# Shaping a nanobody against a response regulator domain

The target is a response regulatory domain-containing protein, and the sequence here may be just one domain of it.

Target sequence: MQGKKIMICDDDDSILEVLQMMLEIDGHTVFLENNSTNLIKQISNINPDILLMDLWMPVLSGDQLLRTIRTTDELKDLPVIILSASVDGKEIANSAGADMFIAKPFDMDDVSSGVEKLLSV

Starting nanobody (VHH): EVQLVESGGGLVQPGGSLTLSCAASGFVDLIQLTAWYRQAPGKKRELVAFIKTDGDAKYMDSVKGRFTISRDNAKNSVYLQMNSLRAEDTAVYYCAALNRLTMKFSWGQGTLVTVSS

Folding the sequences together gives this model.
């Protein structure tokens, strides 16, 4: 399997570190963003193959960002996995247009499998 | 809290072998996985391998086929068997345990591995 570009946005640096570990060991190139207000510019600069994004972040929430992504022609088809500890996170993620939801705390296999599923042809 | 103590580092010739040990104590039931990282002089710390509590292990490409990570649940210990060592494997090796609830690593103090002719 050829390595892919994965963007991860979460204001918790420890979550970013864990996700980077998991996805780099699978052969992917990982890009980290801990500031939600930078995300759309970073997506445009990097053109990632998939986005992993938290819901609850300062300034801009993940559902707000996802709605922006889905209404932006260049970005609307970007695969997005939402990760959240929120009980209502799955419903919020689906409503905003997420391709997949993963609950925090997460099992490594769930993240790896989710990424592979969304990136397969 | 989880405390980690590494051991087994030392000086070895290219092509040689070493076994690193990581002994865990404290709230060890919270460990989801244990990883080995390494940091060479002047470089960023990098992942080497990790092993989950069920024994599932993964390796970075730079060490596949040369290094083996294993665990002994009775001793709350994780091991890194390093074979066919090369000069580029010279680094301080750190053990890190991932807390399944907080998703944060606890780190050991590191053990130095020097591979030199």
């Amino acid at each position: 399997m050829q390595g892919k570009k994965i963007m991860i946005c979460d204001d918790d640096d420890s979550i970013l570190e864990v996700l980077q570990m998991m996805l780099e060991i699978d052969g992917h190139t990982v890009f980290l963003e801990n500031n939600s207000t930078n995300l759309i510019k970073q997506i445009s600069n990097i053109n990632p193959d998939i986005l992993l994004m938290d819901l609850w972040m300062p300034v801009l929430s993940g559902d707000q960002l996802l709605r922006t992504i889905r209404t932006t022609d260049e970005l609307k088809d970007l695969p997005v996995i939402i990760l959240s500890a929120s009980v209502d996170g799955k419903e919020i993620a689906n409503s905003a247009g997420a391709d997949m939801f993963i609950a925090k705390p997460f099992d490594m296999d769930d993240v790896s499998s989710g990424v592979e599923k969304l990136l397969s042809v | 809290e989880v405390q980690l103590v590494e051991s087994g580092g030392g000086l070895v010739q290219p092509g040689g072998s070493l076994t690193l040990s990581c002994a865990a104590s404290g709230f060890v039931d919270l460990i989801q996985l244990t990883a080995w990282y390494r940091q060479a002089p002047g470089k960023k710390r990098e992942l080497v391998a990790f092993i989950k509590t069920d024994g599932d292990a993964k390796y970075m490409d730079s060490v596949k086929g040369r290094f083996t990570i294993s665990r002994d649940n009775a001793k709350n210990s994780v091991y890194l068997q390093m074979n066919s060592l090369r000069a580029e494997d010279t680094a301080v090796y750190y053990c890190a345990a991932l807390n399944r609830l907080t998703m944060k690593f606890s780190w050991g103090q590191g053990t130095l591995v020097t591979v030199s002719s």

The site combines a helical surface (target S14, I15, E17, V18, M21, M22, E24, I25, D26 and M108) with a loop (target P105, F106 and D107), mixing hydrophobic side chains with acidic ones. Below, residues belong to the binder unless marked as the target's.

Each mutant is made from, and compared with, the best design so far, called the parent. All structures, gains, losses and neutral effects are computational estimates, not measurements.

## 1. Q32L+R100H

Problem: Estimate whether Q32L+R100H improves, impairs or maintains binding.

Solution: It likely impairs binding. In CDR1, Q32 hydrogen-bonds to the backbone of target M108, which leucine's side chain cannot do. In CDR3, H100 loses arginine's faint contact with target P105, and M103 also leaves that proline. The missing hydrogen bond is a plausible cause, though neither substitution is tested alone.

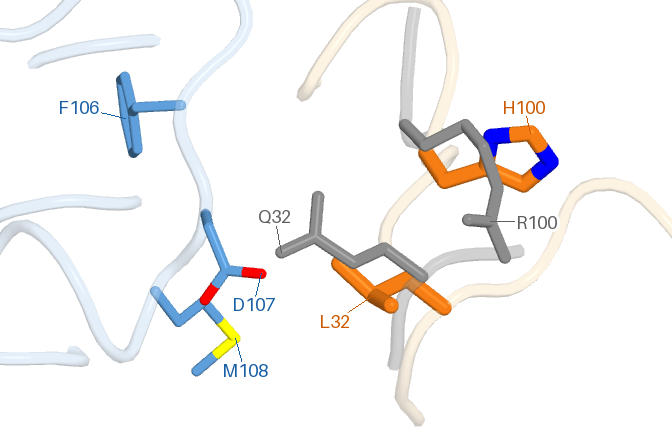
Q32L+R100H near target F106, D107 and M108, with old side chains gray, new ones orange and target residues blue. Dashes in these pictures mark polar contacts in a single prediction; some don't hold up in repeat predictions, and the text doesn't count them.

## 2. K52Q+L101V

Problem: Before K52Q+L101V goes on an order sheet, tell me: does it hurt binding?

Solution: Yes, predicted binding suffers. K52 in CDR2 forms salt bridges with target D107 and D109, whereas glutamine only grazes target M108 and D109. K58 also loses its bridge to target D26, while V101 brushes target P105 as leucine does. We cannot tell which change matters most.

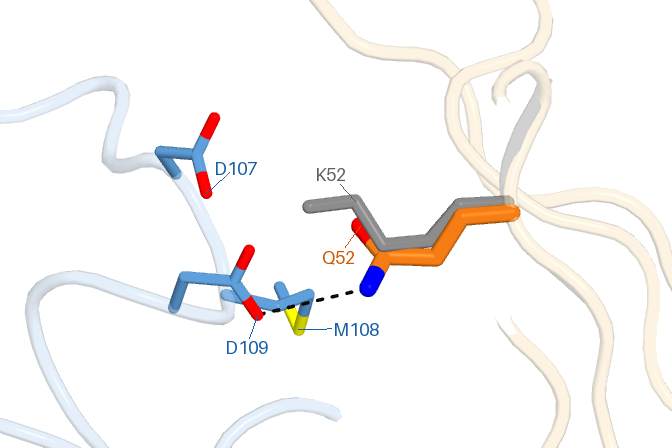
K52Q beside target D107, M108 and D109.

## 3. L33I+Y59K+L98V

Problem: True or false: L33I+Y59K+L98V binds less tightly than the parent.

Solution: False; predicted binding is roughly equal, and the parent stays. I33 keeps target M21 and adds target M108, V98 still rests against target V18, and position 59 still skims target I25. These aliphatic swaps appear to preserve the hydrophobic fit.

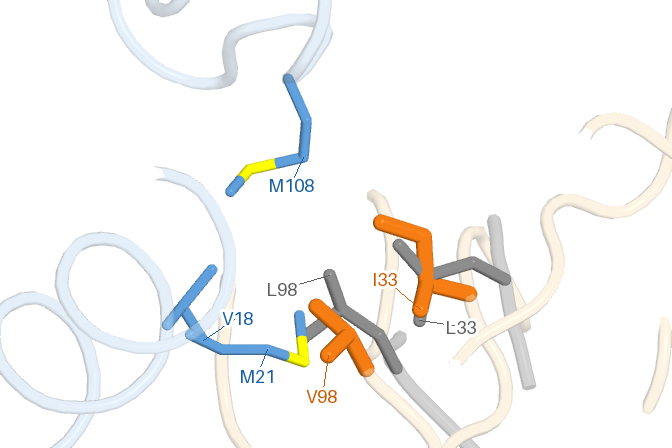
L33I+L98V with target V18, M21 and M108.

## 4. L33H+Y59F+L101R

Problem: Does L33H+Y59F+L101R improve, impair or maintain binding?

Solution: It likely impairs binding severely. No reliable pose emerges, so the new contacts are unknown. In the parent, L33 lies against target M21, while the other two positions are marginal. Polar histidine may suit that methionine poorly, but this is conjecture.

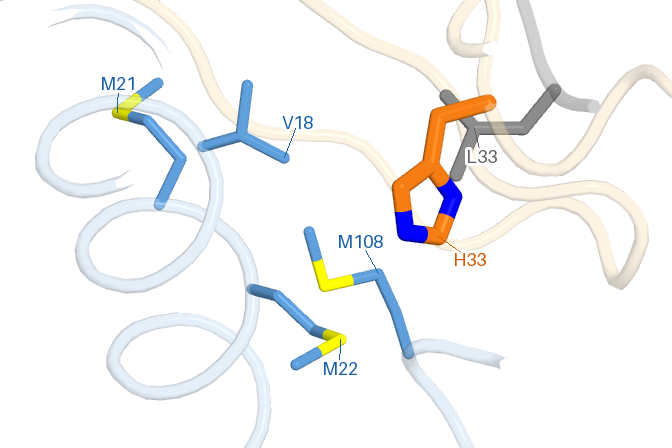
L33H with target V18, M21, M22 and M108.

## 5. L30S+L33I+K52T

Problem: Before we order L30S+L33I+K52T, does it hurt binding?

Solution: No, it is predicted to help, and this mutant becomes the parent. Position 30 has no lasting contact either way, and I33 stays on target M21. T52 gives up both salt bridges and merely grazes target M108, but F50 and K58 now meet that methionine, and Q32 settles against target D107. A shorter side chain at 52 may let its neighbours close in, although the three substitutions share the credit.

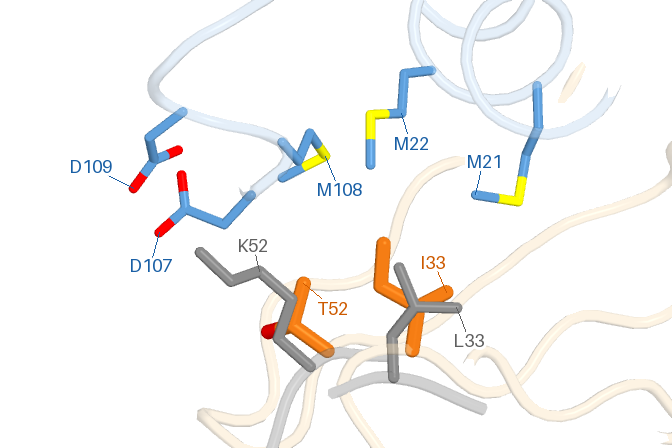
L33I+K52T with target M21, M22, D107, M108 and D109.

## 6. T52K+L101I

Problem: True or false: T52K+L101I weakens binding.

Solution: True, it is predicted to bind less tightly. Lysine regains a salt bridge with target D109, yet the contacts just acquired by Q32, F50 and K58 disappear. Position 101 still only brushes target P105. This suggests that close packing around target D107 and M108 is worth more than that charge pair.

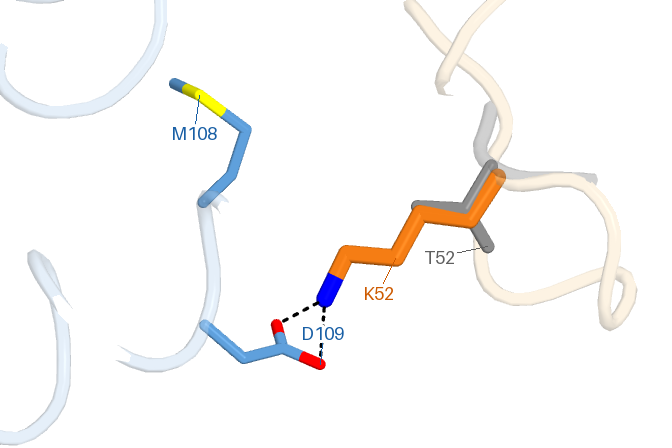
T52K beside target M108 and D109.

## 7. V28I+K104E

Problem: Estimate what V28I+K104E does to binding.

Solution: It likely impairs it. Neither residue at 28 holds a steady contact. In CDR3, K104 hydrogen-bonds to target S14, which glutamate hardly reaches. The charge reversal may also repel target D12, lysine's salt-bridge partner in the starting design.

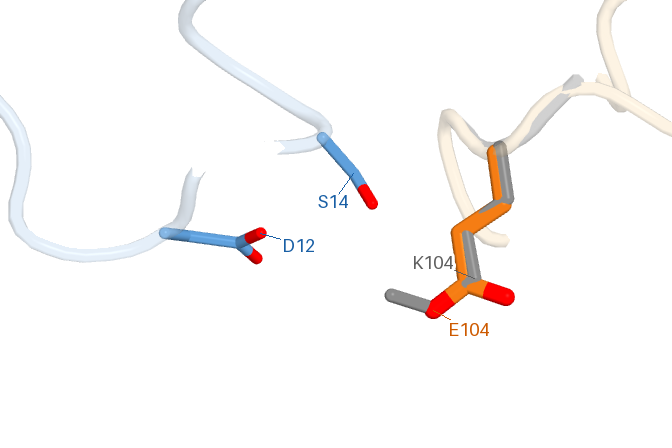
K104E near target D12 and S14.

## 8. K58M

Problem: Tell me before we order it: does K58M hurt binding?

Solution: Yes, predicted binding suffers badly. K58 lies against target I25 and M108; methionine instead meets target M21, M22 and I25, and the nanobody shifts. Framework Y37 and L47 find new contacts, but Q32 loses target D107 and M108, and I33 leaves target M21. Lysine's charged tip may help set the orientation, whereas an uncharged chain can slide into the hydrophobic patch.

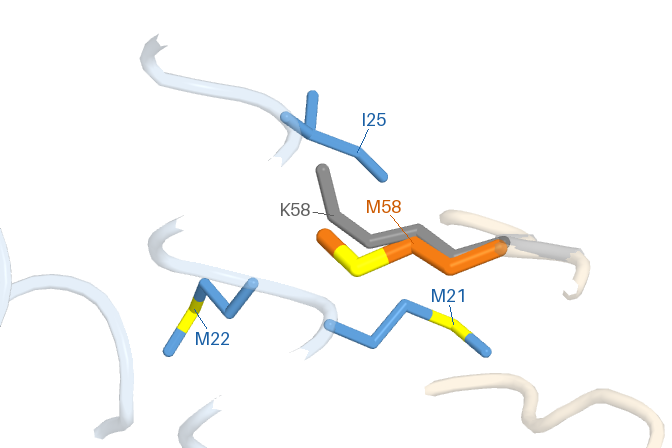
K58M with target M21, M22 and I25, the old binder laid onto the new pose.

## 9. A35F+K58N+F105Y

Problem: True or false: A35F+K58N+F105Y binds less tightly than the parent.

Solution: True, and by a wide predicted margin. Without a trustworthy pose, we have only suspects. A35F adds bulk near target M21, K58N shortens a chain that reaches target I25 and M108, and F105Y adds a hydroxyl to a ring seated against target E17, V18 and M21.

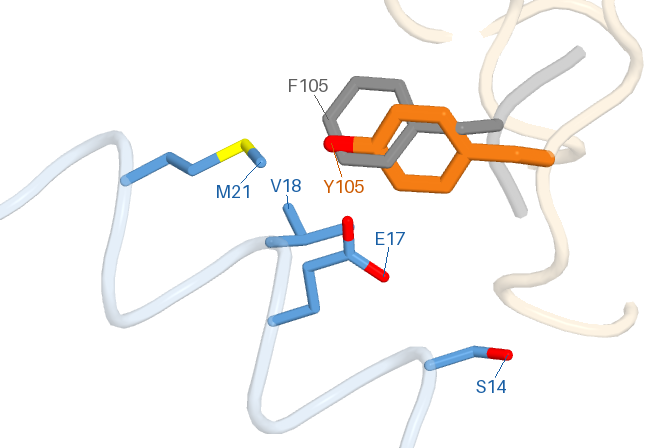
F105Y with target S14, E17, V18 and M21.

## 10. L101M+M103F

Problem: Will L101M+M103F improve, impair or maintain binding?

Solution: It likely impairs binding greatly. M103 fits against target I15, P105 and F106; phenylalanine keeps these and adds target V18. However, Q32 loses target D107 and M108, K58 also leaves target M108, and position 101 loses its faint contact. The rigid ring may prop open the neighbouring interface.

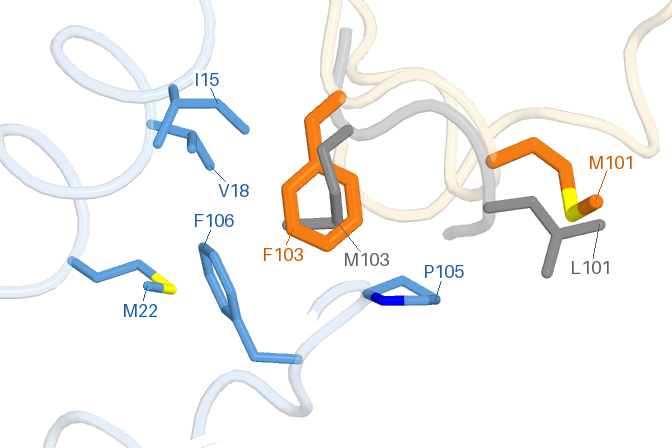
L101M+M103F with target I15, V18, M22, P105 and F106.

## 11. F50I

Problem: Before F50I joins the order, does it hurt binding?

Solution: No, modelled binding improves, and F50I is carried forward. At this CDR2 position, isoleucine contacts target M21, I25 and M108, just as phenylalanine does. I33 gains target M108 while K58 loses it. A smaller aliphatic side chain probably fits this patch more comfortably than a flat ring.

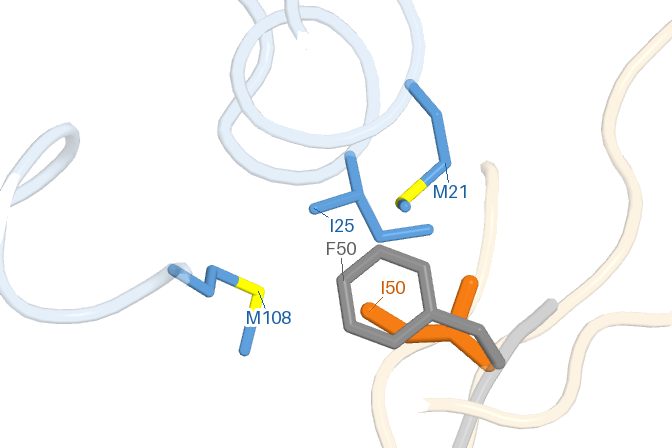
F50I against target M21, I25 and M108.

## 12. M103Y

Problem: True or false: M103Y loosens binding.

Solution: True, computed binding is weaker. Tyrosine retains methionine's partners, adds target V18 and hydrogen-bonds to the backbone of target F106, while K58 regains target M108. But binder F105 loses target E17 and V18, and framework R45 loses its salt bridge to target E17. The local gains seem to cost more elsewhere.

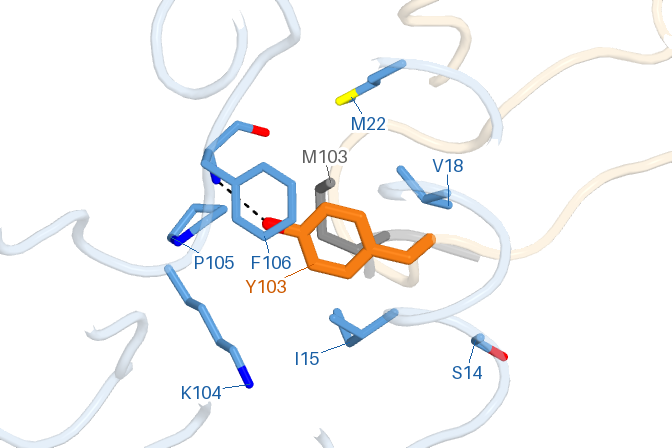
M103Y among target S14, I15, V18, M22, K104, P105 and F106.

## 13. D29F+K58R

Problem: Estimate whether D29F+K58R improves, impairs or maintains binding.

Solution: It likely impairs binding sharply, and no dependable pose results. In the parent, D29 has no steady contact, while K58 lies on target I25 and pairs with target D26. Arginine keeps the charge, so its broader tip may fit poorly, though D29F could also be responsible.

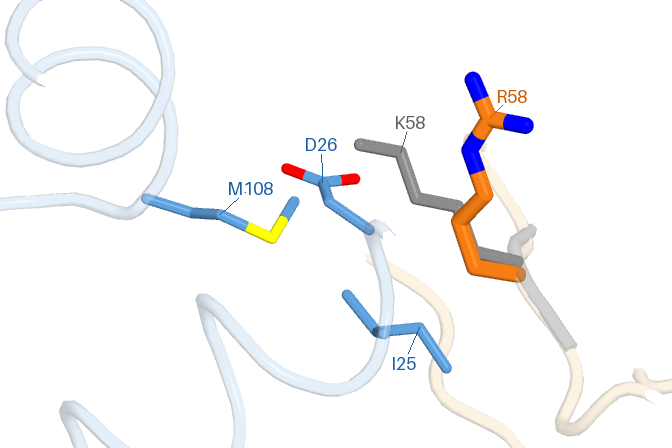
K58R near target I25, D26 and M108, the mutant laid onto the parent's pose.

## 14. Q32Y

Problem: Suppose we order Q32Y: does it hurt binding?

Solution: No, it is predicted to be essentially neutral, so the parent keeps glutamine. Tyrosine preserves both the contact with target D107 and the hydrogen bond to the backbone of target M108, although M103 loses target I15. Those preserved interactions may matter more than which residue supplies them.

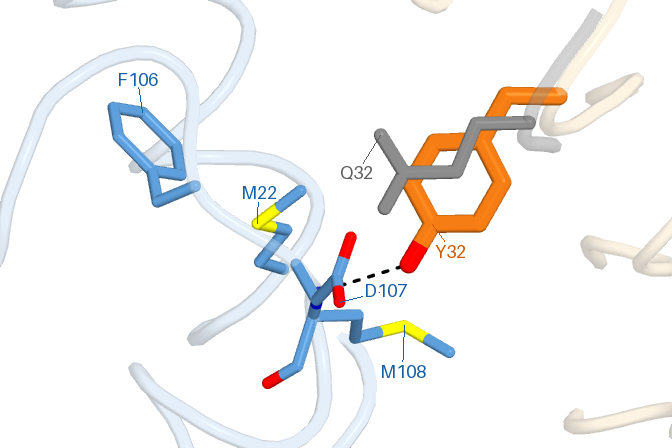
Q32Y with target M22, F106, D107 and M108.

## 15. I50L+T53D

Problem: True or false: I50L+T53D binds less tightly than the parent.

Solution: False; it is predicted to bind more tightly and becomes the parent. Leucine keeps target M21, I25 and M108, and K58 regains target M108. Position 53 makes no stable contact before or after. Leucine's different branching may refine the fit, but its effect cannot be separated from that of T53D.

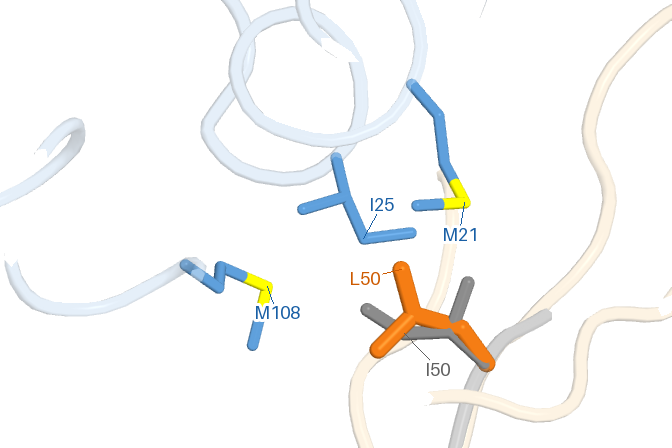
I50L against target M21, I25 and M108.

## 16. Y59M+M103L

Problem: Does Y59M+M103L improve, impair or maintain binding?

Solution: It likely impairs binding. Position 59 still skims target I25, and L103 keeps target I15, P105 and F106. However, Q32 loses a hydrogen bond that it makes in the parent to the backbone of target F106. Branched leucine may seat against this loop less well than flexible methionine.

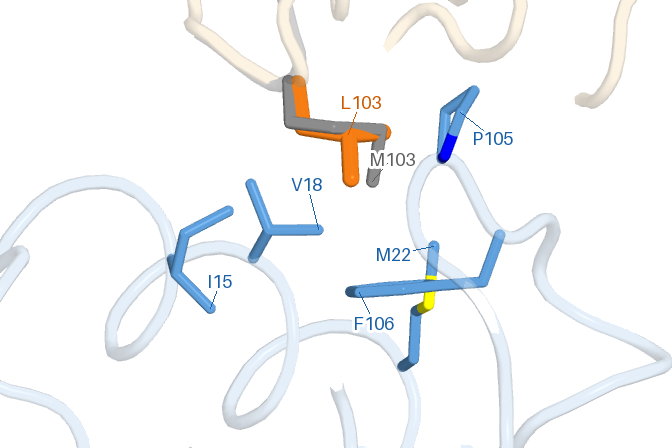
M103L with target I15, V18, M22, P105 and F106.

## 17. V28I+L50F

Problem: Before V28I+L50F is ordered, tell me: does it hurt binding?

Solution: Yes, expected binding falls. Position 28 again has no lasting contact. Phenylalanine meets the same target residues as leucine, but I33 loses target M108. This mirrors F50I and supports the inference that a ring at 50 hinders its neighbour's packing.

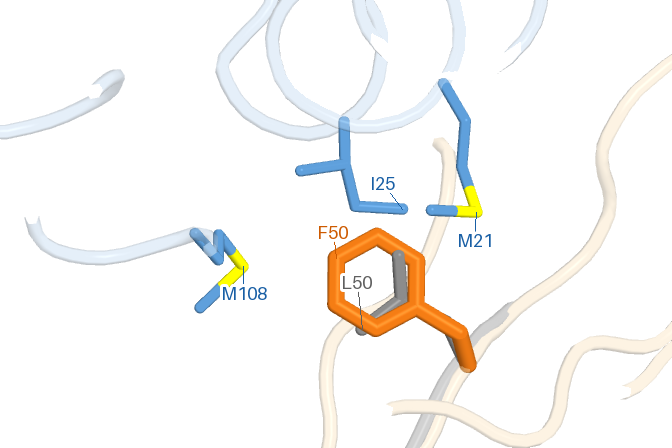
L50F against target M21, I25 and M108.

## 18. M103Q

Problem: True or false: M103Q binds less tightly than the parent.

Solution: True, according to the prediction. Glutamine keeps target P105 and F106 and hydrogen-bonds to the latter's backbone, but loses target I15. Q32 also loses its bond to target M108. A polar amide seems a poor replacement for methionine's hydrophobic end, despite the similar length.

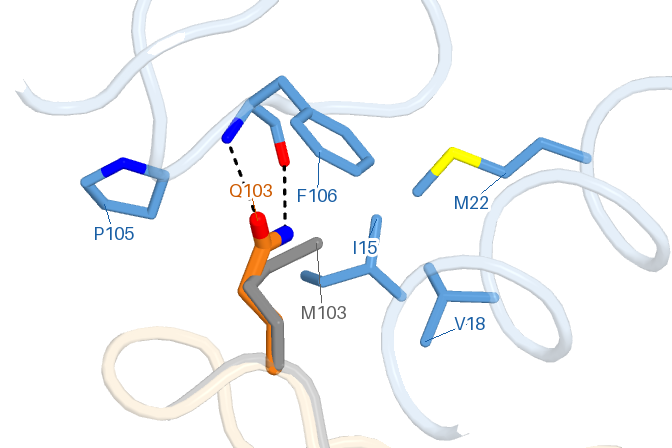
M103Q with target I15, V18, M22, P105 and F106.

## 19. A35M+L98V+L101F

Problem: Estimate the effect of A35M+L98V+L101F on binding.

Solution: It likely impairs binding severely. M35 presses on target M21, which alanine only grazes; V98 keeps target V18, and F101 has no steady partner. Framework M60 loses target E24 and I25, Q32 loses target D107, and binder D54 and D56 approach the like-charged target D109. Since L98V appears in a neutral mutant earlier, added bulk at 35 or 101 is the likelier culprit.

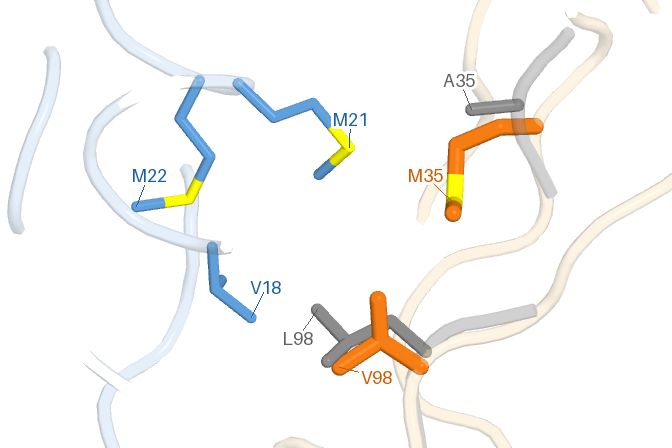
A35M+L98V with target V18, M21 and M22.

## What this target wants

The best design is mutant 15, which carries L30S+L33I+F50L+K52T+T53D and is predicted to bind far better than the starting nanobody.

Final sequence: EVQLVESGGGLVQPGGSLTLSCAASGFVDSIQITAWYRQAPGKKRELVALITDDGDAKYMDSVKGRFTISRDNAKNSVYLQMNSLRAEDTAVYYCAALNRLTMKFSWGQGTLVTVSS

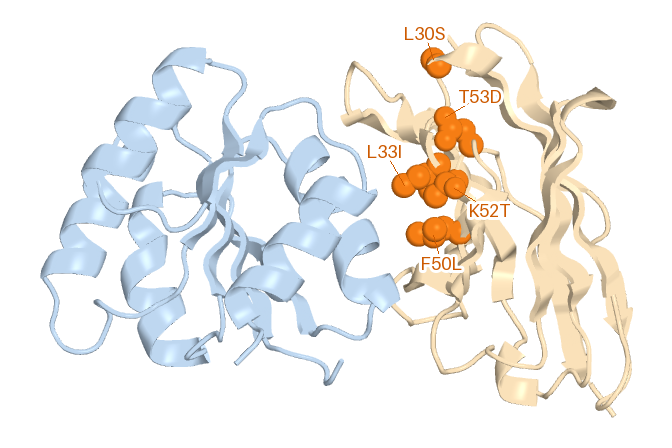
The final complex, with the target pale blue, the binder pale orange and side chains that differ from the start as orange spheres.

The predictions favor aliphatic packing on target M21, I25 and M108, supplied by I33 and L50 and flanked by framework L47 and M60. In CDR3, they favor hydrophobic L98 and F105 over target V18, and flexible methionine at 103 against target I15, P105 and F106.

Around this core, they favor a side chain at 32 that hydrogen-bonds to the target backbone (glutamine or tyrosine), small threonine at 52, and lysine at 58, beside target I25 and D26. R45 supplies a further salt bridge to target E17.

They disfavor phenylalanine at 50, aromatic or polar replacements at 103, and replacing K58. On evidence from combined substitutions only, they also disfavor leucine at 32 or 103, histidine at 33, bulk at 35 and glutamate at 104. Throughout, a new salt bridge or hydrogen bond brings no predicted gain when neighbouring contacts are lost with it.